The site on this bacterial ferredoxin posed a problem of mixed chemistry. It consisted mostly of loops, in which acidic side chains, small polar residues and backbone groups lay alongside a methionine, a proline and an arginine. A helical minibinder of 91 residues had to satisfy those polar groups while finding enough nonpolar surface to bury.

Target sequence: MAYRVEIDQDECMSSGRCVADYPAAFAFDDDELATVLPTVGNLTDSHLLRAARNCPSRAIQVFDDNGNLLE

Starting binder: SAYRRALARYRRQFAALEREVLPLMRVPVSASDGRLERTIAEMRRVFAGYSAIILKLPPESYADLRPHLDIEKAAMARERALRHELRRLLA

Computed backbone of the complex, before any changes:
Amino acid sequence: MAYRVEIDQDECMSSGRCVADYPAAFAFDDDELATVLPTVGNLTDSHLLRAARNCPSRAIQVFDDNGNLLE
Amino acid sequence: SAYRRALARYRRQFAALEREVLPLMRVPVSASDGRLERTIAEMRRVFAGYSAIILKLPPESYADLRPHLDIEKAAMARERALRHELRRLLA
């Protein structure tokens, strides 16, 4: 995994889409806000981009190697 | 649509819980006889219902539903803030 991922929790609507699709990479905290797990590195760059595109509130941000926001 | 009506129903459930919560914020926790904890738990269960509805939709439909999803995002943020206040009272 070359890309980096962050979650803007202010944008998270607690849909659970990312947790359901990629439970090894994302989990809810106690407030039902998505968080990035330490094992997120097991996802491919393609799966990270899909997770970001499928987030209903677009809270998942994906950055390339240079720090450019892709999603 | 049936989707929008289902979400409106869950939004009304949150509003009902919110009305139960406001009086609890003004009484000692011991006087609530466990109601504060049970209300927090019920709010979490209603939250799961919202998630289940959204997860039944294909992700490609989210763009068409954006204005409705923005309403739900705001409602969830409000309910989260209320739950934080309840937890503060329990501390």

All structures and outcomes here came from modelling the complex and scoring its interface, and none was confirmed by experiment. Mutations were always in the binder, and each variant was compared with the parent sequence, the best design so far, which only a superior variant replaced.

L55F/K73H/R83I was predicted to weaken binding greatly. In the starting binder, L55 on helix 2 lay against target G16 and R17, while K73 and R83 on helix 3 formed salt bridges with target E11 and E32, respectively. The variant could not be placed reliably, so the cost of removing those positive charges could only be inferred.

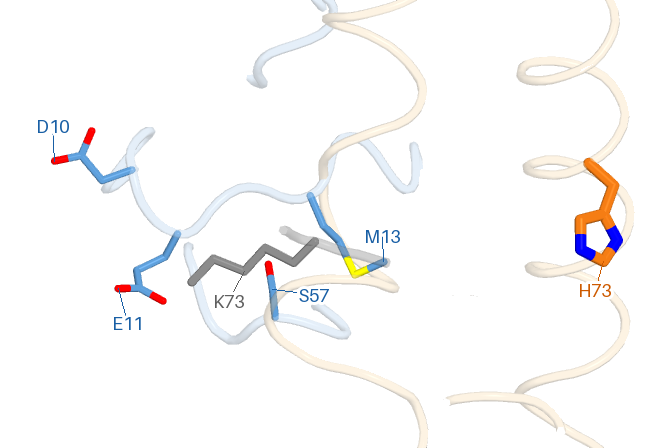
K73H on the earlier pose near target E11, M13 and S57, with the old side chain gray, the new one orange and target residues blue. Each close-up shows one of several predicted models, with close polar atoms joined by dashes; the text goes by what most predictions agree on, which may be fewer bonds.

R44K/V46I/L89R left predicted binding essentially unchanged and was not kept. Lysine at 44 on helix 2 preserved the salt bridge to target E32, suggesting that either cation could serve there. Binder positions 46 and 89 had no persistent contact with the target before or after.

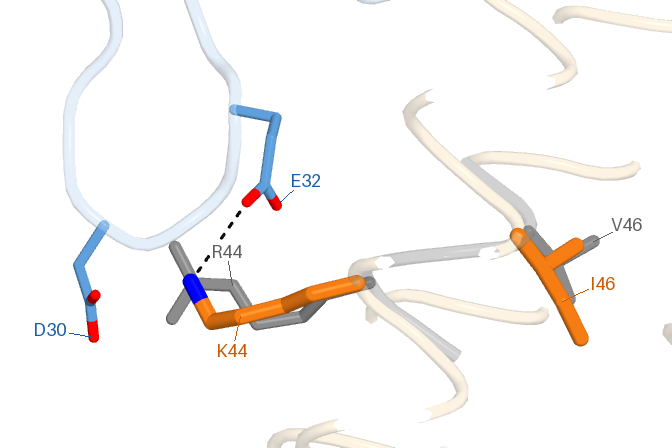
R44K and V46I with target D30 and E32.

F47V/P59A/R80W was far inferior by the score, and its placement was uncertain. Binder F47 had rested on target S14 and E32, and binder P59 on target R17 and N54. R80 on helix 3 had hydrogen bonded to target S14 and the D31 backbone, a polar arrangement that a rigid indole would probably struggle to reproduce.

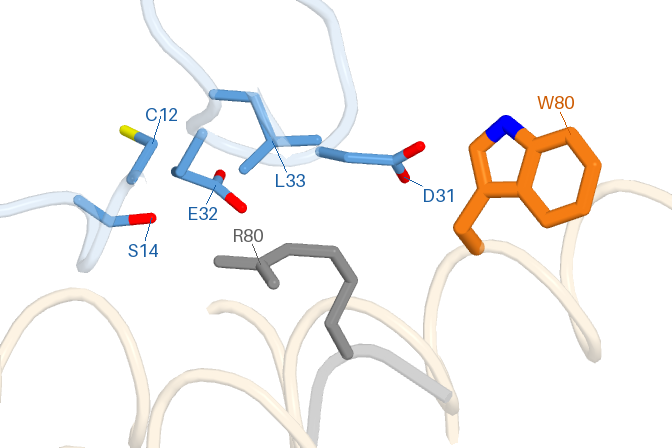
R80W overlaid on the earlier pose, with target S14, D31 and L33.

With E18D/L55D/E72M, binding was predicted to weaken sharply, and no dependable pose emerged. Binder E18 on helix 1 had no steady contact, and E72 on helix 3 only grazed target M13. That made L55D the likeliest cause, since it put a carboxylate where leucine had covered target G16 and R17.

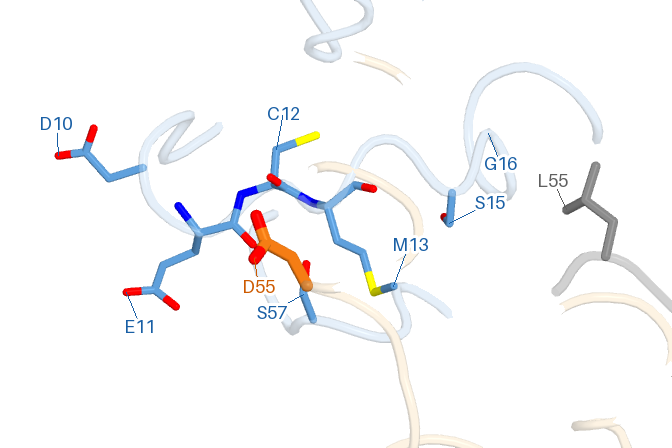
L55D on the earlier pose, with target residues including M13, S15 and G16.

A48D/M76Q/H84R was predicted to strengthen binding and became the parent sequence. On helix 3, R84 replaced histidine's hydrogen bond to target D31 with a salt bridge. Binder Q76 only brushed target M13, where methionine had packed, and position 48 made no steady contact either way. The new charge pair was a plausible source of the gain, though it was not tested alone.

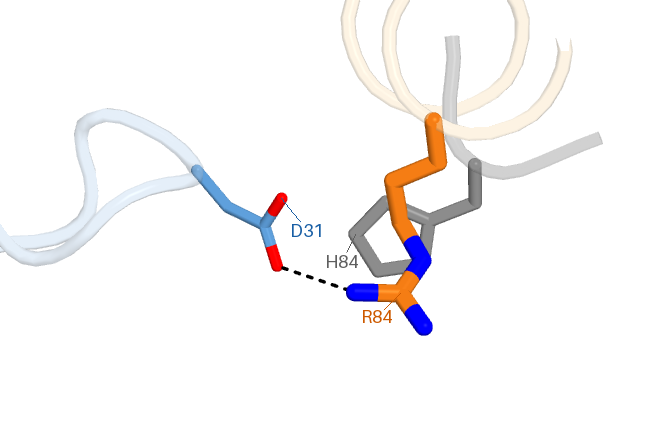
H84R beside target D31.

F47M/L55I/Y62V proved far inferior to this new parent by the score and had no trustworthy placement. Binder F47 had touched target S14, and binder L55 target G16 and R17. Y62 on helix 3 had hydrogen bonded to target R17 while lying on C55 and P56, a role for which valine lacked both the hydroxyl and the reach.

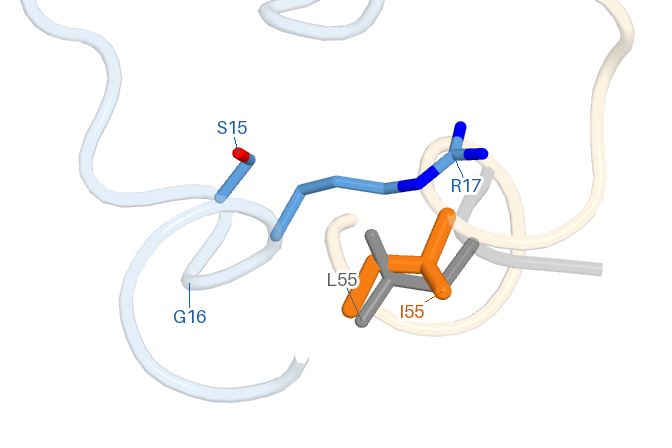
L55I with target S15, G16 and R17.

For L55Q/P59E/Y62W, the prediction was much weaker binding. Binder Q55 kept target G16 but lost R17, and binder E59 scarcely reached target N54. The tryptophan lay on target P56 without tyrosine's bond to R17. Elsewhere, binder R66 came close to the like charge of target R58. Releasing R17 and adding repulsion may both have mattered.

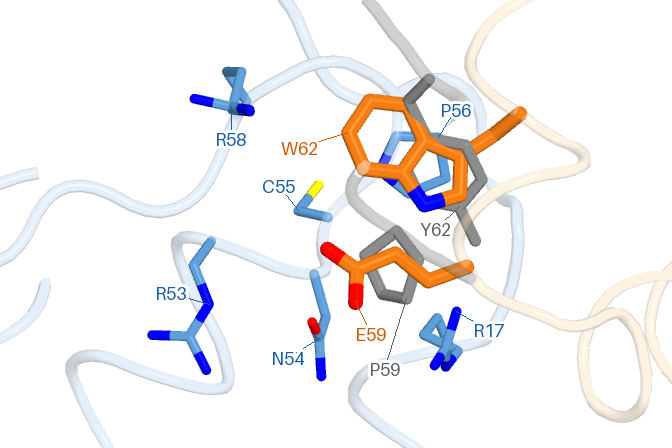
Y62W and P59E with target R17, N54, P56 and R58.

L55R/Y62F/R83K was inferior by the score. Binder R55 retained leucine's contacts and added target A20, while binder K83 still paired with target E32. Phenylalanine at 62 stayed on target P56 but lost C55 and the hydrogen bond to R17, which pointed to the missing hydroxyl as the probable cost.

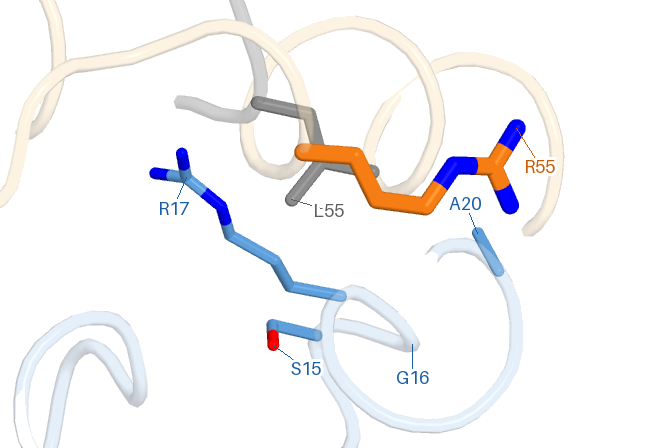
L55R with target G16, R17 and A20.

Y62F/L69H/K73D was predicted to weaken binding severely, leaving the binder without a settled position. Besides removing the hydroxyl at 62, it put a polar ring where L69 on helix 3 had covered target M13 and P56. It also swapped the lysine paired with target E11 for an acid, which would be expected to repel it.

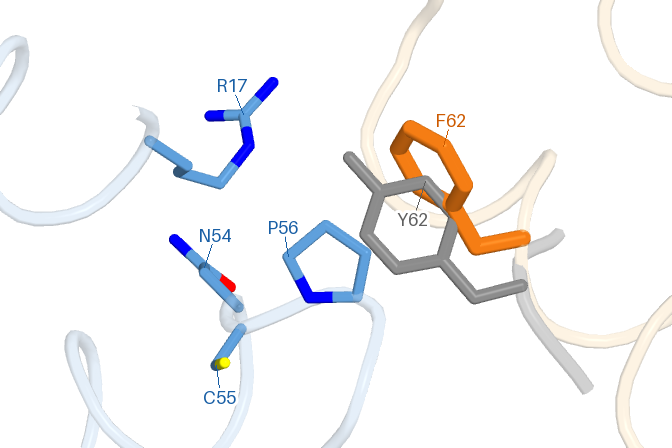
Y62F superposed on the earlier pose, with target R17, C55 and P56.

By the score, L69F/Q76W/R83L was greatly inferior. Binder positions 69 and 76 both bordered target M13, where larger aromatic rings may have been crowded, and leucine at 83 could not keep the salt bridge to target E32. The modelled complex was too uncertain to separate these explanations.

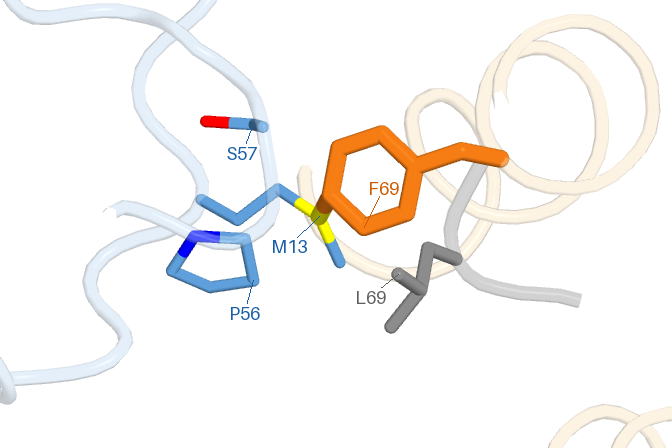
L69F with target M13, P56 and S57.

Y62M/R84K/R87S gave much weaker predicted binding and no reliable pose. Binder R84 and R87 on helix 3 had both formed salt bridges with target D31; lysine kept the charge, but serine did not. Methionine at 62 also gave up the ring and hydroxyl that had met target P56 and R17, so both ends of the helix probably suffered.

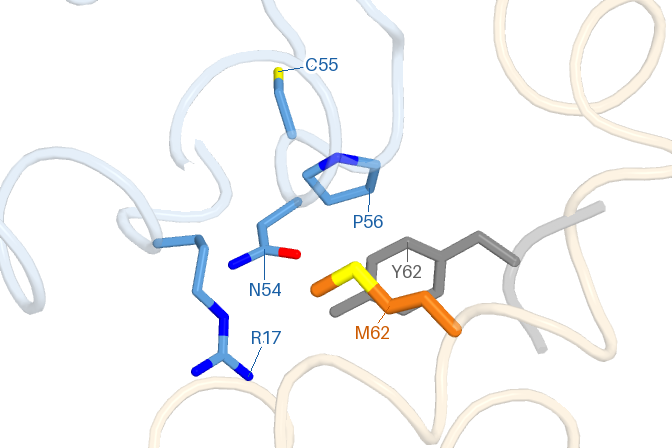
Y62M among target R17, N54, C55 and P56.

L69E/R80N/R84Q came out far inferior by the score and could not be positioned with confidence. It put an acid at a position that had faced nonpolar target M13 and P56, and removed arginines that had engaged target S14, D31 and L33. A more negative helix 3 presumably suited this acidic surface poorly.

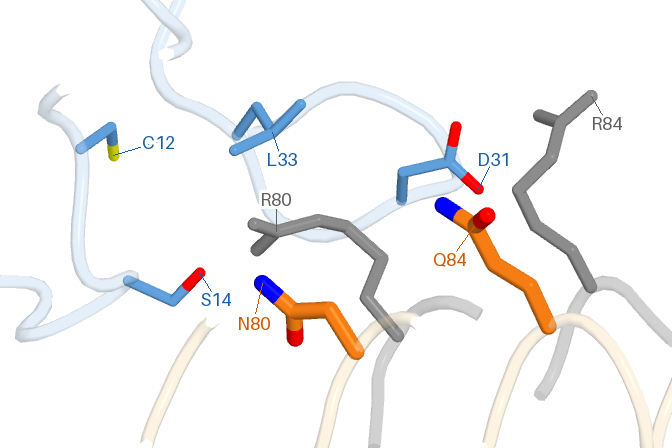
R80N and R84Q on the earlier pose, with target S14, D31 and L33.

L55I/E72S/R84M was superior by the score and was carried forward as the parent sequence. Binder I55 packed against target G16 and A20, giving up leucine's contacts with R17. Binder S72 only skimmed target M13, and M84 lost the salt bridge to target D31, which was evidently dispensable here. Other binder residues adjusted: I54 met target S15, Y62 bonded to the target N54 backbone, and Q76 settled on target M13, although some packing on target S14, C55 and D31 was lost. The gain may have come from this reseating. Since L55I had also appeared in F47M/L55I/Y62V, that earlier loss more likely arose from its companions.

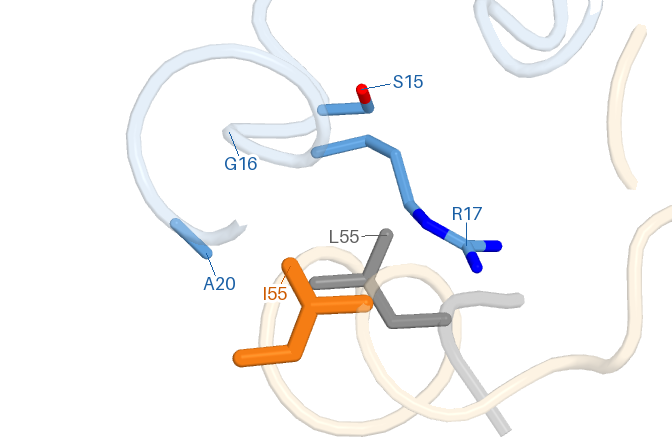
L55I with target S15, G16, R17 and A20.

G34A/I55R/E60S was predicted to weaken binding drastically, with no clear placement. Binder positions 34 and 60 had made no lasting contacts, so suspicion fell on replacing the isoleucine against target G16 and A20. Arginine at 55 had accompanied a smaller loss in the previous parent, and the contacts did not explain the difference.

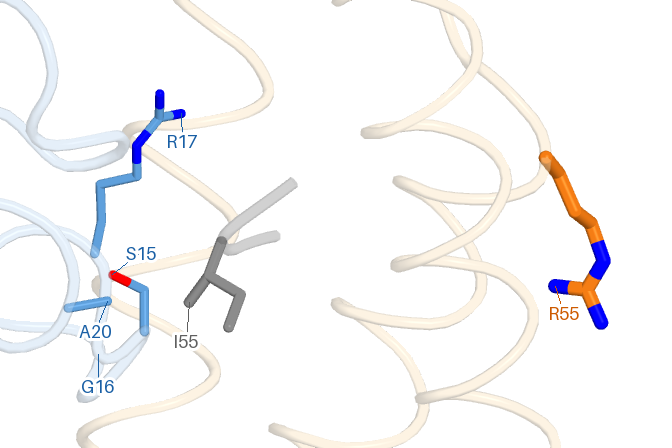
I55R overlaid on the earlier pose, with target G16, R17 and A20.

I54L/Y62E/K73Q was far inferior by the score, and its pose was unresolved. Binder I54 had touched target S15, and binder Y62 had spanned target R17, N54 and P56. Glutamate might in principle have paired with R17, but offered no ring to cover the proline. Glutamine at 73 also removed the charge facing target E11.

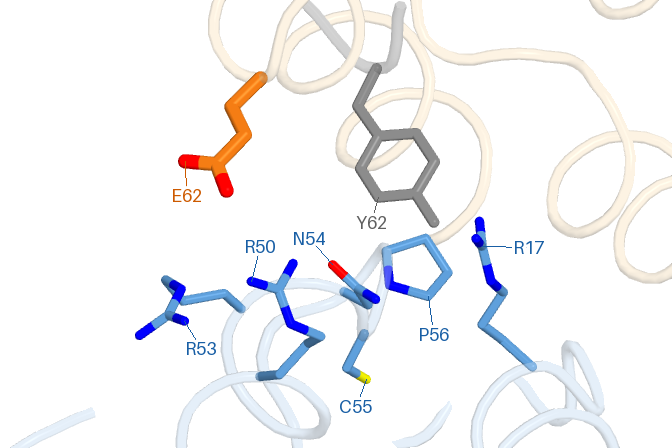
Y62E on the earlier pose, with target R17, N54 and P56.

For D33V/I55L/S72M, binding was predicted to weaken. Restoring leucine at 55 recovered the contacts with target R17 but lost G16 and A20, and binder Y62 lost its bond to the target N54 backbone. Binder M72 gained packing on target M13, while binder position 33 stayed out of contact. The result supported isoleucine at 55 without isolating its effect.

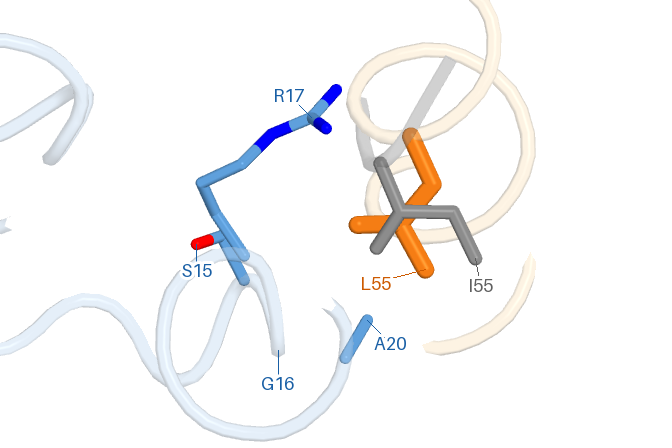
I55L beside target G16, R17 and A20.

R44M/L57F/R87S brought a large predicted weakening of binding, and no convincing complex formed. Binder R44 had only grazed target E32, and L57, in the binder's loop, had bonded to target R17 through its backbone. A bulkier side chain may have disturbed that loop, while serine at 87 removed a salt bridge to target D31.

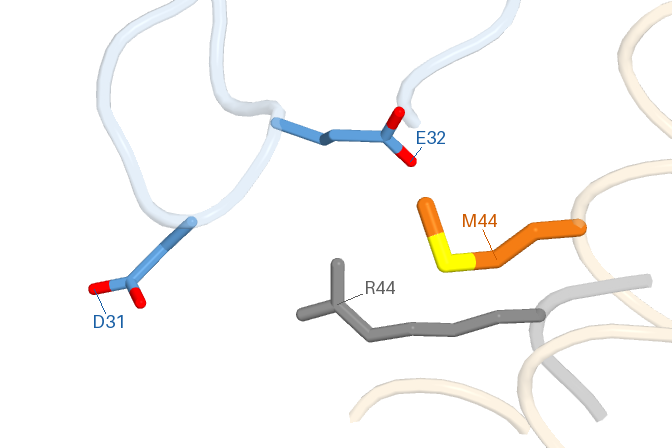
R44M superposed on the earlier pose, with target D31 and E32.

I55K/L69M/R80V was greatly inferior by the score and lacked a dependable placement. The parent's side chains had packed on target G16 and A20, on M13, and on L33, respectively. Lysine brought positive charge near target R17, and valine was perhaps too short to reach L33. The effect of the milder L69M remained unclear.

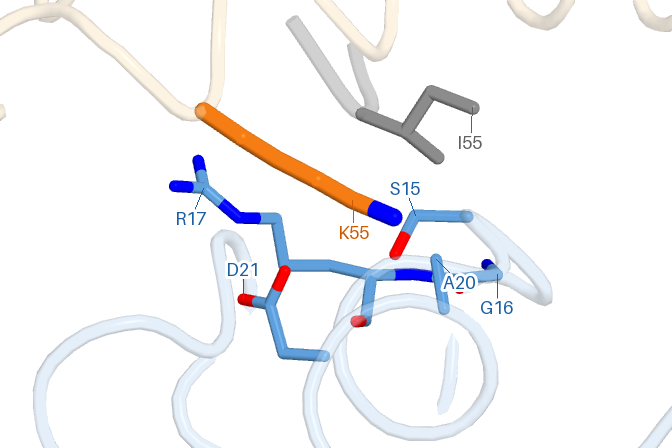
I55K on the earlier pose, with target G16, R17, A20 and D21.

P59D/R83Y/R87K was predicted to weaken binding greatly. Binder D59 formed salt bridges with target R17 and R50 and a hydrogen bond to N54, but the pose shifted. Binder positions 83 and 87 lost their salt bridges to target D31, binder L69, K73 and Q76 lost contacts with target M13, and binder R66 approached target R58. The new charge pairs apparently could not repay the losses along helix 3.

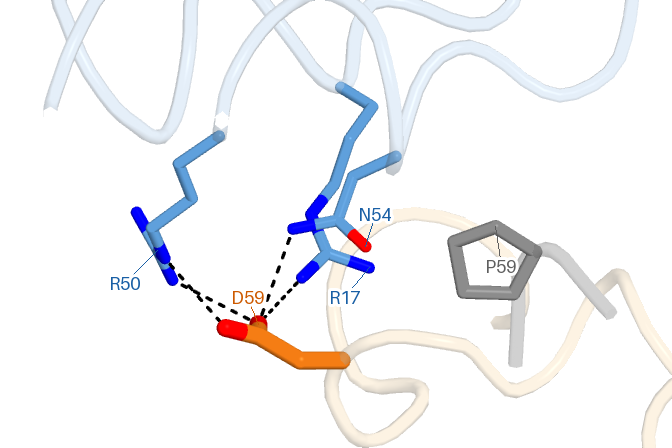
P59D with target R17, R50 and N54, the old binder laid onto the new pose.

The best design overall carried A48D/L55I/E72S/M76Q/H84M relative to the start. It was far superior to the starting binder by the score, and its interface was predicted with confidence.

Final binder: SAYRRALARYRRQFAALEREVLPLMRVPVSASDGRLERTIAEMRRVFDGYSAIIIKLPPESYADLRPHLDISKAAQARERALRMELRRLLA

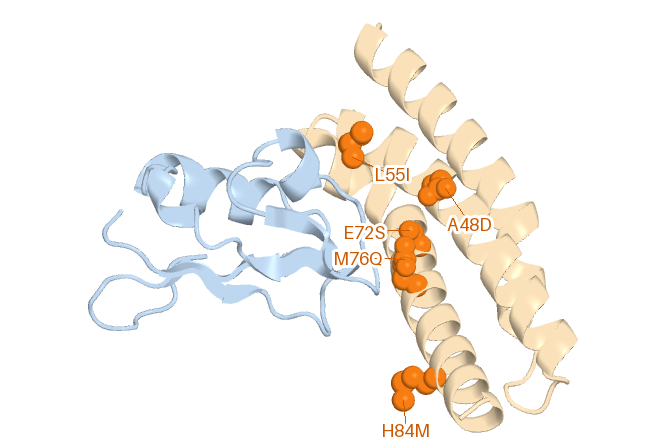
The final complex, with the target pale blue, the binder pale orange and side chains that differ from the start as orange spheres.

The predictions favored a binder whose helix 3 matched each patch of the target in turn. P59 lay against target R17 and N54, and Y62 supplied a ring for target P56 and a hydroxyl for hydrogen bonding. Binder L69, K73 and Q76 surrounded target M13, with the lysine also pairing with target E11. Arginines completed the helix, R80 against target L33 and R83 and R87 paired with target D31. On helix 2, a compact nonpolar isoleucine at 55 was favored over target G16 and A20, while binder S51 bonded to the backbone of target S14 and S15. Position 84 did not need a charge.

The predictions disfavored variants that replaced Y62, placed charged or polar residues at 55 or 69, added aromatic bulk around target M13, or stripped the cations from 73, 80, 83 and 87. Because every variant combined several mutations, these preferences remained inferences from recurring patterns.